Reshaping an antibody against a Halarcobacter protein

The target was a dinitrogenase iron-molybdenum cofactor biosynthesis domain-containing protein from Halarcobacter: MTKFVFPTKEQLSYISPVESGFEDSEYLTILSCIGQEIDSVDIIQNPYLDNENKFMEMCKDEHINVVMSPKKNHLPIKELQENGISVYKVDTNKKVLNIFSDFVQDKLERLNS

The starting binder was an antibody Fv: VH: EVQLQQSGAELVRPGALVKLSCKASGFSVRDNAIHWVKQRPEQGLEWIGRIYPIKGEIIYDPKFQGKASITADTSSNTAYLQLSSLTSEDTAVYYCARYSIEYGPAGFTYWGQGTSVTVSS VL: DIQMTQSPASLSVSVGETVTITCRASENINYALAWYQQKQGKSPQLLVYAADDLADGVPSRFSGSGSGTQYSLKINSLQSEDFGNYYCQHGDLGKPATFGGGTKLEIK

Backbone model:
Amino acid sequence: MTKFVFPTKEQLSYISPVESGFEDSEYLTILSCIGQEIDSVDIIQNPYLDNENKFMEMCKDEHINVVMSPKKNHLPIKELQENGISVYKVDTNKKVLNIFSDFVQDKLERLNS
Amino acid sequence: EVQLQQSGAELVRPGALVKLSCKASGFSVRDNAIHWVKQRPEQGLEWIGRIYPIKGEIIYDPKFQGKASITADTSSNTAYLQLSSLTSEDTAVYYCARYSIEYGPAGFTYWGQGTSVTVSS
Amino acid sequence: DIQMTQSPASLSVSVGETVTITCRASENINYALAWYQQKQGKSPQLLVYAADDLADGVPSRFSGSGSGTQYSLKINSLQSEDFGNYYCQHGDLGKPATFGGGTKLEIK
């Protein structure tokens, strides 16, 4: 099982558009995937209030493997990488489903510290 | 290129058993669920069930529980639909199908060509 | 178990007309709905996914809409190649898929 986290404003499951960043998103949309299919979707209130420690704590508690972000700002990228969590560049306003499809097709670029 | 190639037409007697095949290419049946759909002559589409080998999951519509048996052989990349105790109600075209990732679980974009099963006395 | 009620069962119309086909779910399906076209002797082809998104290559005269339990497929300015059968389908993560009963679209 691989878990992905996305910054979102809508509660529309895998069709929610991605927001401009985690510091501005009201919700986090978490995909749990088995094989090449989405197994489940969880939506949580974003505990990240421009606080990198709270973001890292969320990733550990939710067992996040991949972070999907439009930008590097306000993310603990180095600490994420040290904990085996990958960070990928994604387009703002693109649906979670379509970003997941891009990831599976190896079309996304990593964000490095 | 993703393709689903189904086995040829079947003419069978009532009470018999038939096993239909759906060979996948361009993707793995291990990592992608295969669904089966029935269509009687001049009638609508009925979902039979699905198999998802990596998850160890087989789900049937209750209407087909006991009638249908879905299996897969990941080494040959082939899914199978077995129909037992055949009656005239089983005369239909049977499709295998797969979702496209980008269209979600309600978006079957890949369909086999269908296998016609005729149950005759 | 989610029930999909599709209407009308058949429709006789002329080229150039606008048609609407509806699908009602027995419970909220939260946009998890697709529409298919099926020509005689052919496999179904996806038209609309996620209630209102067109699949690749589908003409813009097709549009999907709806929310909750009520969904519609609209075909503006019907063309001769649009005659055939139409089906709605609900599918969601880990749940059985369910088709509507279908709509036969015939030339008047």

I'll mark antibody residues HC or LC, for heavy or light chain, and number sequentially along each chain. Every structure and binding outcome here was predicted by computation, and nothing was measured.

The site spanned a strand carrying the target's acidic Glu37 and Asp39, a loop around its Tyr14, and a helix following its Lys95.

The first design combined HC A33V, HC P105V and LC Y31H. Per the model, these mutations probably lowered affinity sharply. HC Ala33 had made a backbone hydrogen bond to target Glu37, while HC Pro105 and LC Tyr31 had rested against the Tyr14 loop. No reliable complex emerged, and no mutation could be singled out.

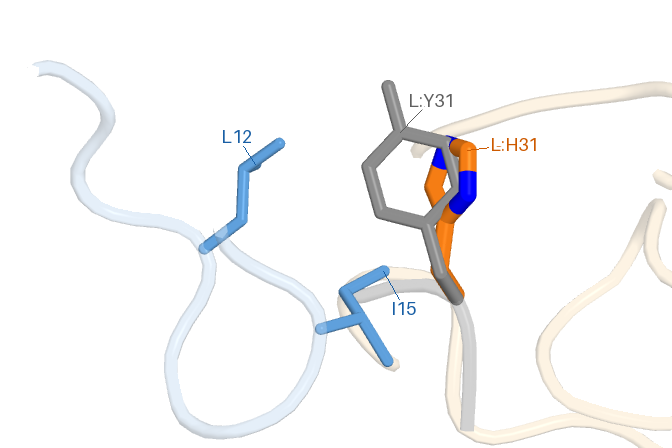
LC Y31H overlaid on the earlier pose near target Leu12 and Ile15, with the old side chain gray, the new orange and the target blue. The close-ups each come from a single predicted structure, whose polar contacts are dashed; the description keeps to bonds found in a majority of the models.

With HC D31R, HC K55V and LC D53E in place, predicted binding was far weaker than for the starting design, still our incumbent. HC Lys55 had formed a salt bridge with target Asp39, and LC Asp53 with target Lys95. Valine cannot pair with a charge, which may have mattered, but the variant's placement was uncertain.

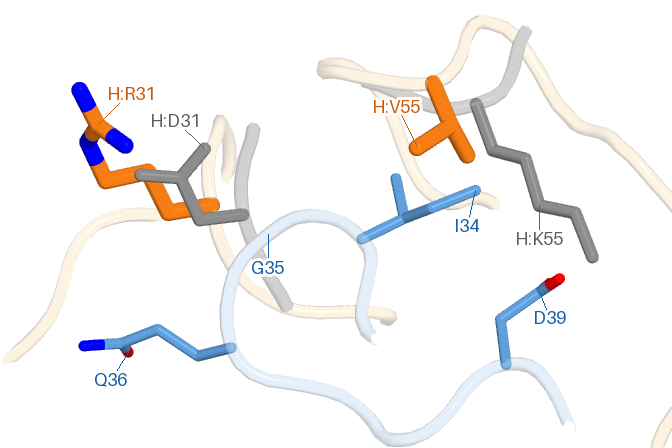
HC K55V and D31R overlaid on the earlier pose near target Ile34, Gln36 and Asp39.

Following LC Y31K alone, the antibody was predicted to bind more strongly, and this became the incumbent. The tyrosine had lain against target Leu12 and Ile15. Lysine kept only Ile15, which LC Ala50 now reached too. Perhaps the slimmer, flexible side chain let the light chain settle better.

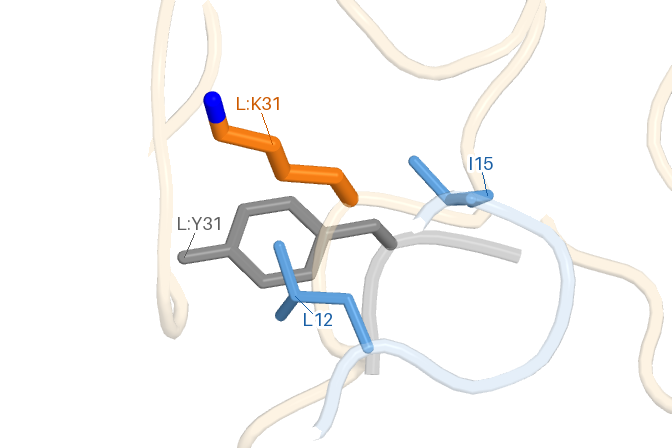
LC Y31K beside target Leu12 and Ile15.

The form carrying HC A33I, LC Y49F and LC D52E was expected to grip less tightly. Isoleucine added packing against target Glu37. However, LC Tyr49 had touched target Leu97 and hydrogen-bonded to Asn98, LC Asp52 had paired with target Lys95, and neither replacement held a steady contact. Those losses plausibly outweighed the gains.

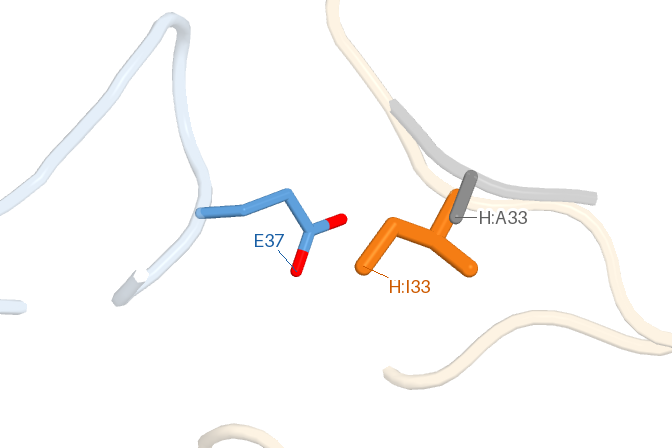
HC A33I beside target Glu37.

HC P105S was the next design's only mutation, and computed affinity fell steeply. Proline had nestled against target Tyr14, whereas serine merely grazed Tyr14, Ile38 and Leu97. In this setting, it apparently gave up the ring's packing without a compensating bond.

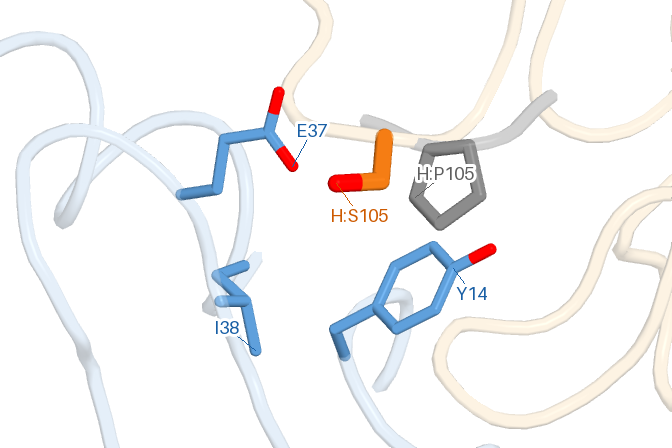
HC P105S among target Tyr14, Glu37 and Ile38.

Compared with the incumbent, HC N32R, Y52R and P105R produced much looser predicted binding. HC Asn32 had hydrogen-bonded to target Gln36, and HC Tyr52 to the backbone of target Ile34. Three long, charged side chains may have been too much to fit together, but there was no trustworthy structure to show it.

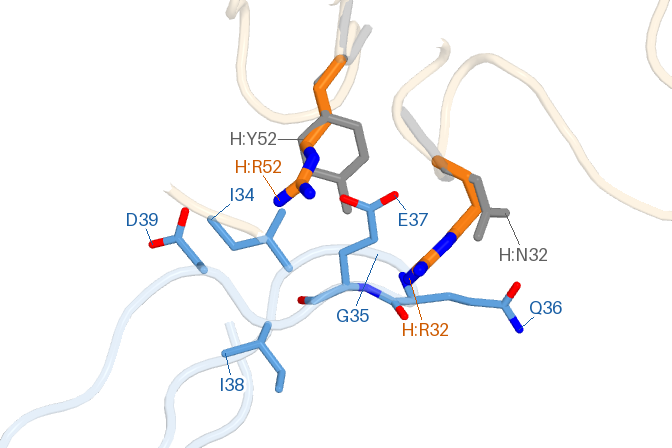
HC Y52R and N32R overlaid on the earlier pose along target Ile34 through Asp39.

HC A33W, HC R50E and LC G91E probably cut affinity greatly, according to the model. HC Ala33 and Arg50 had sat by target Glu37, and LC Gly91 had brushed target Tyr14. The new arrangement was unresolved, though crowding by tryptophan and repulsion between glutamates were reasonable suspects.

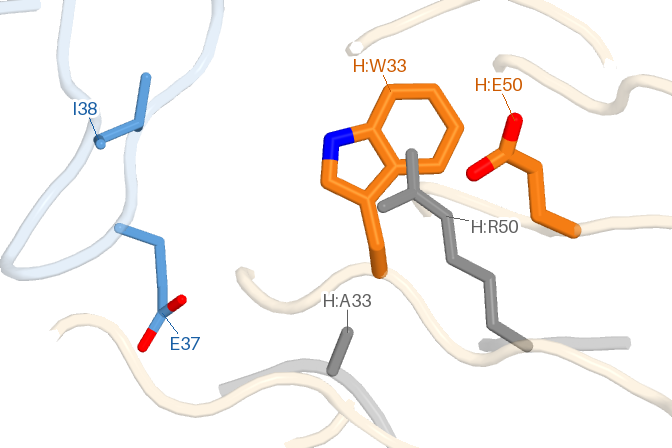
HC A33W and R50E beside target Glu37 and Ile38.

With HC D31L, HC A106L and LC Y49H, modelled binding was weaker than the incumbent's. The leucines added packing against target Gly35 and Tyr14, respectively. But histidine lost the tyrosine's hold on target Leu97 and Asn98, and LC Ala50 left target Ile15. Again, light-chain losses seemed to outweigh new packing.

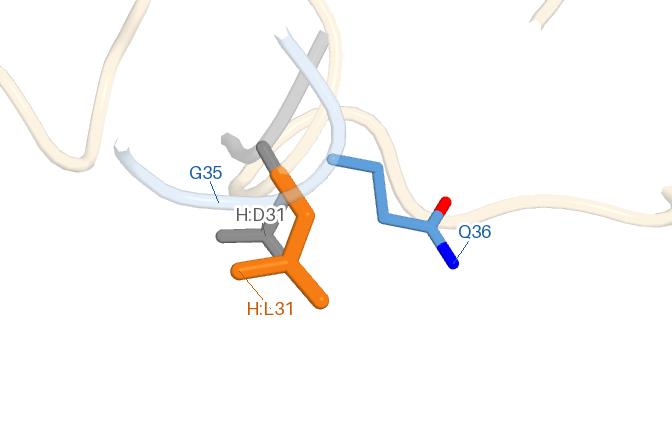
HC D31L beside target Gly35 and Gln36.

After HC E102K, HC Y103L and LC Y49F, the antibody was predicted to bind far more weakly. Both heavy-chain residues had only skimmed the target helix, while LC Tyr49 had hydrogen-bonded to it. Phenylalanine's missing hydroxyl might have contributed, but without a dependable pose the size of the drop went unexplained.

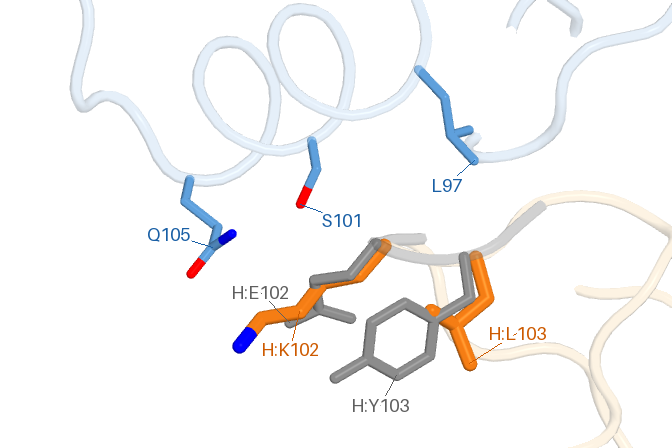
HC E102K and Y103L near target Leu97, Ser101 and Gln105.

The HC N32Y, HC A106E and LC A32V form gripped less tightly in the model. Tyrosine kept a hydrogen bond to target Gln36, glutamate gained one to target Tyr14, and valine met target Ile15. Meanwhile, HC Asp31 lost its backbone bond to Gln36, and LC Lys31 lost Ile15. The contacts alone did not explain why this trade was unfavorable.

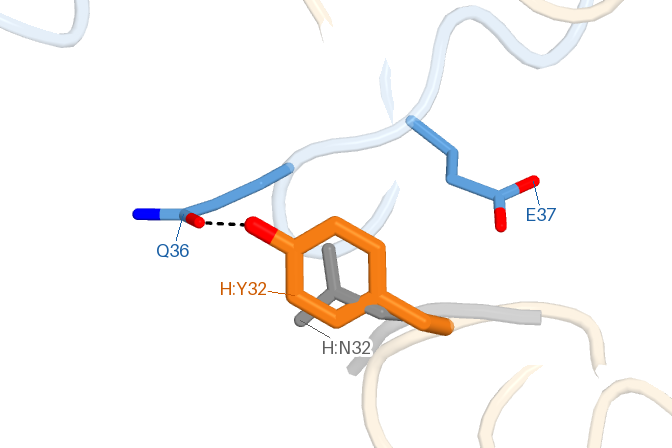
HC N32Y beside target Gln36 and Glu37.

The incumbent was then modified through HC N32F, Y52R and I54L, and its predicted affinity rose. Phenylalanine exchanged asparagine's hydrogen bond for packing against target Gln36 and Glu37. Arginine replaced tyrosine's contacts with salt bridges to target Glu37 and Asp39, and leucine stayed against target Ile34. Matching the strand's negative charge likely helped, although no mutation was isolated. All three were carried forward.

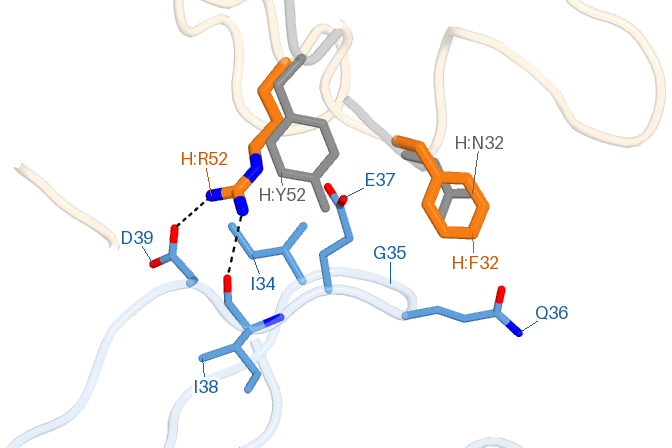
HC Y52R and N32F along target Ile34 through Asp39.

Against that new incumbent, HC Y99R, HC P105S and LC D92L produced tighter computed binding, and all were kept. Proline had leaned on target Tyr14 and Ile38; serine now touched Ile38 and hydrogen-bonded to its backbone. HC Arg99, like the tyrosine, hardly reached target Glu37, and LC Leu92 made no lasting contact. HC Asp31 also recovered a backbone bond to target Gln36 that the preceding design had lost. Serine had fared badly alone, so its value seemed to depend on its surroundings.

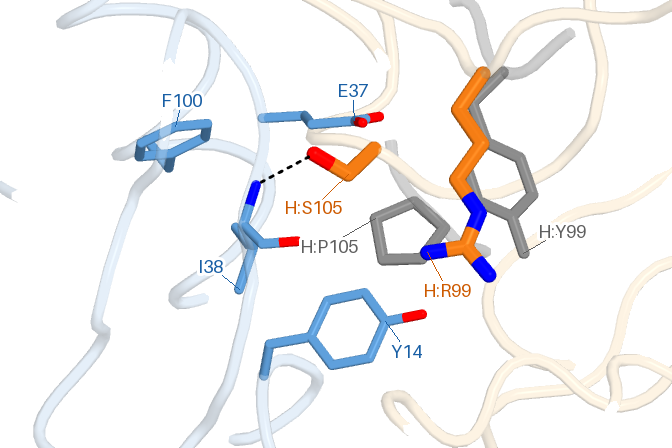
HC P105S and Y99R among target Tyr14, Glu37, Ile38 and Phe100.

Per the model, HC L54N, K55M and I101L probably reduced affinity severely. HC Leu54 and Lys55 had covered target Ile34, the lysine also pairing with Asp39, and HC Ile101 had fitted against target Val104 and Gln105. No convincing complex formed, so lost packing, lost charge and altered shape all remained possible causes.

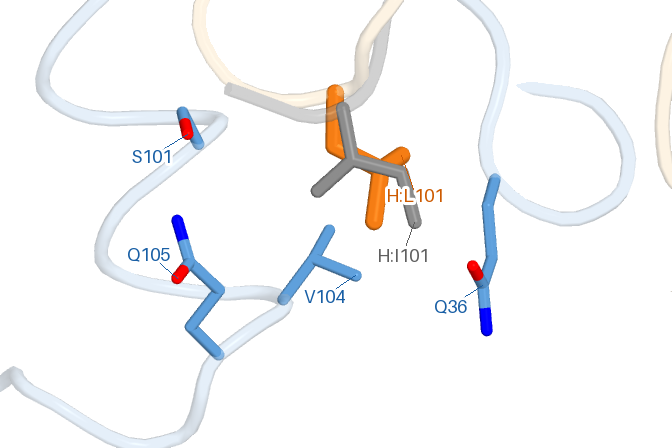
HC I101L among target Gln36, Ser101, Val104 and Gln105.

With HC K55Y, LC Y49R and LC D52S in place, expected binding was far weaker than the incumbent's. These mutations removed side chains that had bridged to target Asp39 and Lys95, along with the tyrosine at target Leu97 and Asn98. The variant could not be placed reliably, perhaps because both chains lost anchors at once.

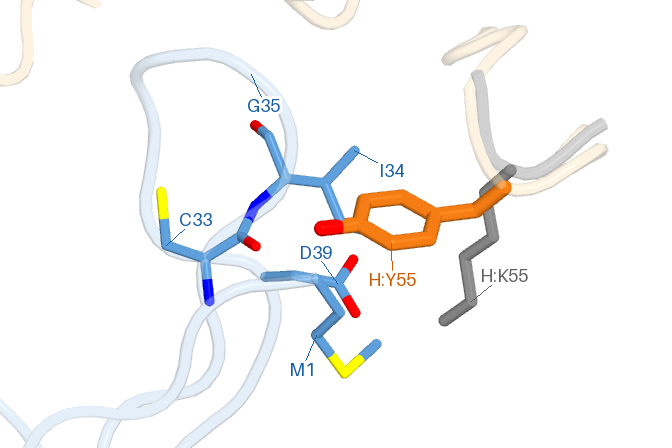
HC K55Y overlaid on the earlier pose near target Ile34, Gly35 and Asp39.

The best design therefore carried HC N32F, Y52R, I54L, Y99R and P105S with LC Y31K and D92L. It had a confidently modelled interface and was predicted to bind far better than the start.

Its sequence was: VH: EVQLQQSGAELVRPGALVKLSCKASGFSVRDFAIHWVKQRPEQGLEWIGRIRPLKGEIIYDPKFQGKASITADTSSNTAYLQLSSLTSEDTAVYYCARRSIEYGSAGFTYWGQGTSVTVSS VL: DIQMTQSPASLSVSVGETVTITCRASENINKALAWYQQKQGKSPQLLVYAADDLADGVPSRFSGSGSGTQYSLKINSLQSEDFGNYYCQHGLLGKPATFGGGTKLEIK

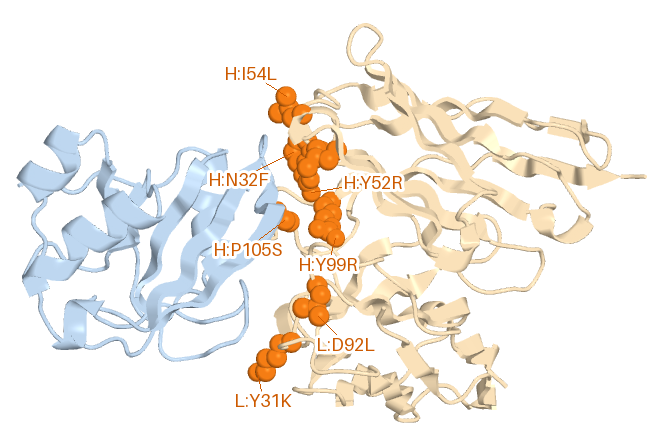
The whole final complex, with the target pale blue, the binder pale orange and the mutated side chains as orange spheres.

So what did this target want? Along its acidic strand, the predictions favored positive charge, with HC Arg52 facing target Glu37 and Asp39 and HC Lys55 joining it at Asp39. Around them sat an aromatic HC Phe32, an aliphatic HC Leu54, and backbone bonds from HC Asp31 and a small HC Ala33. At the helix, they favored a branched HC Ile101 and the ring and hydroxyl of LC Tyr49, with acidic LC Asp52 and Asp53 beside target Lys95. At the Tyr14 loop, they preferred lysine to tyrosine at LC position 31, while LC Leu93 supplied hydrophobic packing.

The changes to avoid, judging from combined mutations, were enlarging HC Ala33, removing the charge of HC Lys55 and replacing LC Tyr49. HC position 105 appeared to need either proline's packing or a serine able to reach the backbone of target Ile38. Extra packing alone did not ensure better predicted binding when it came at the cost of established contacts.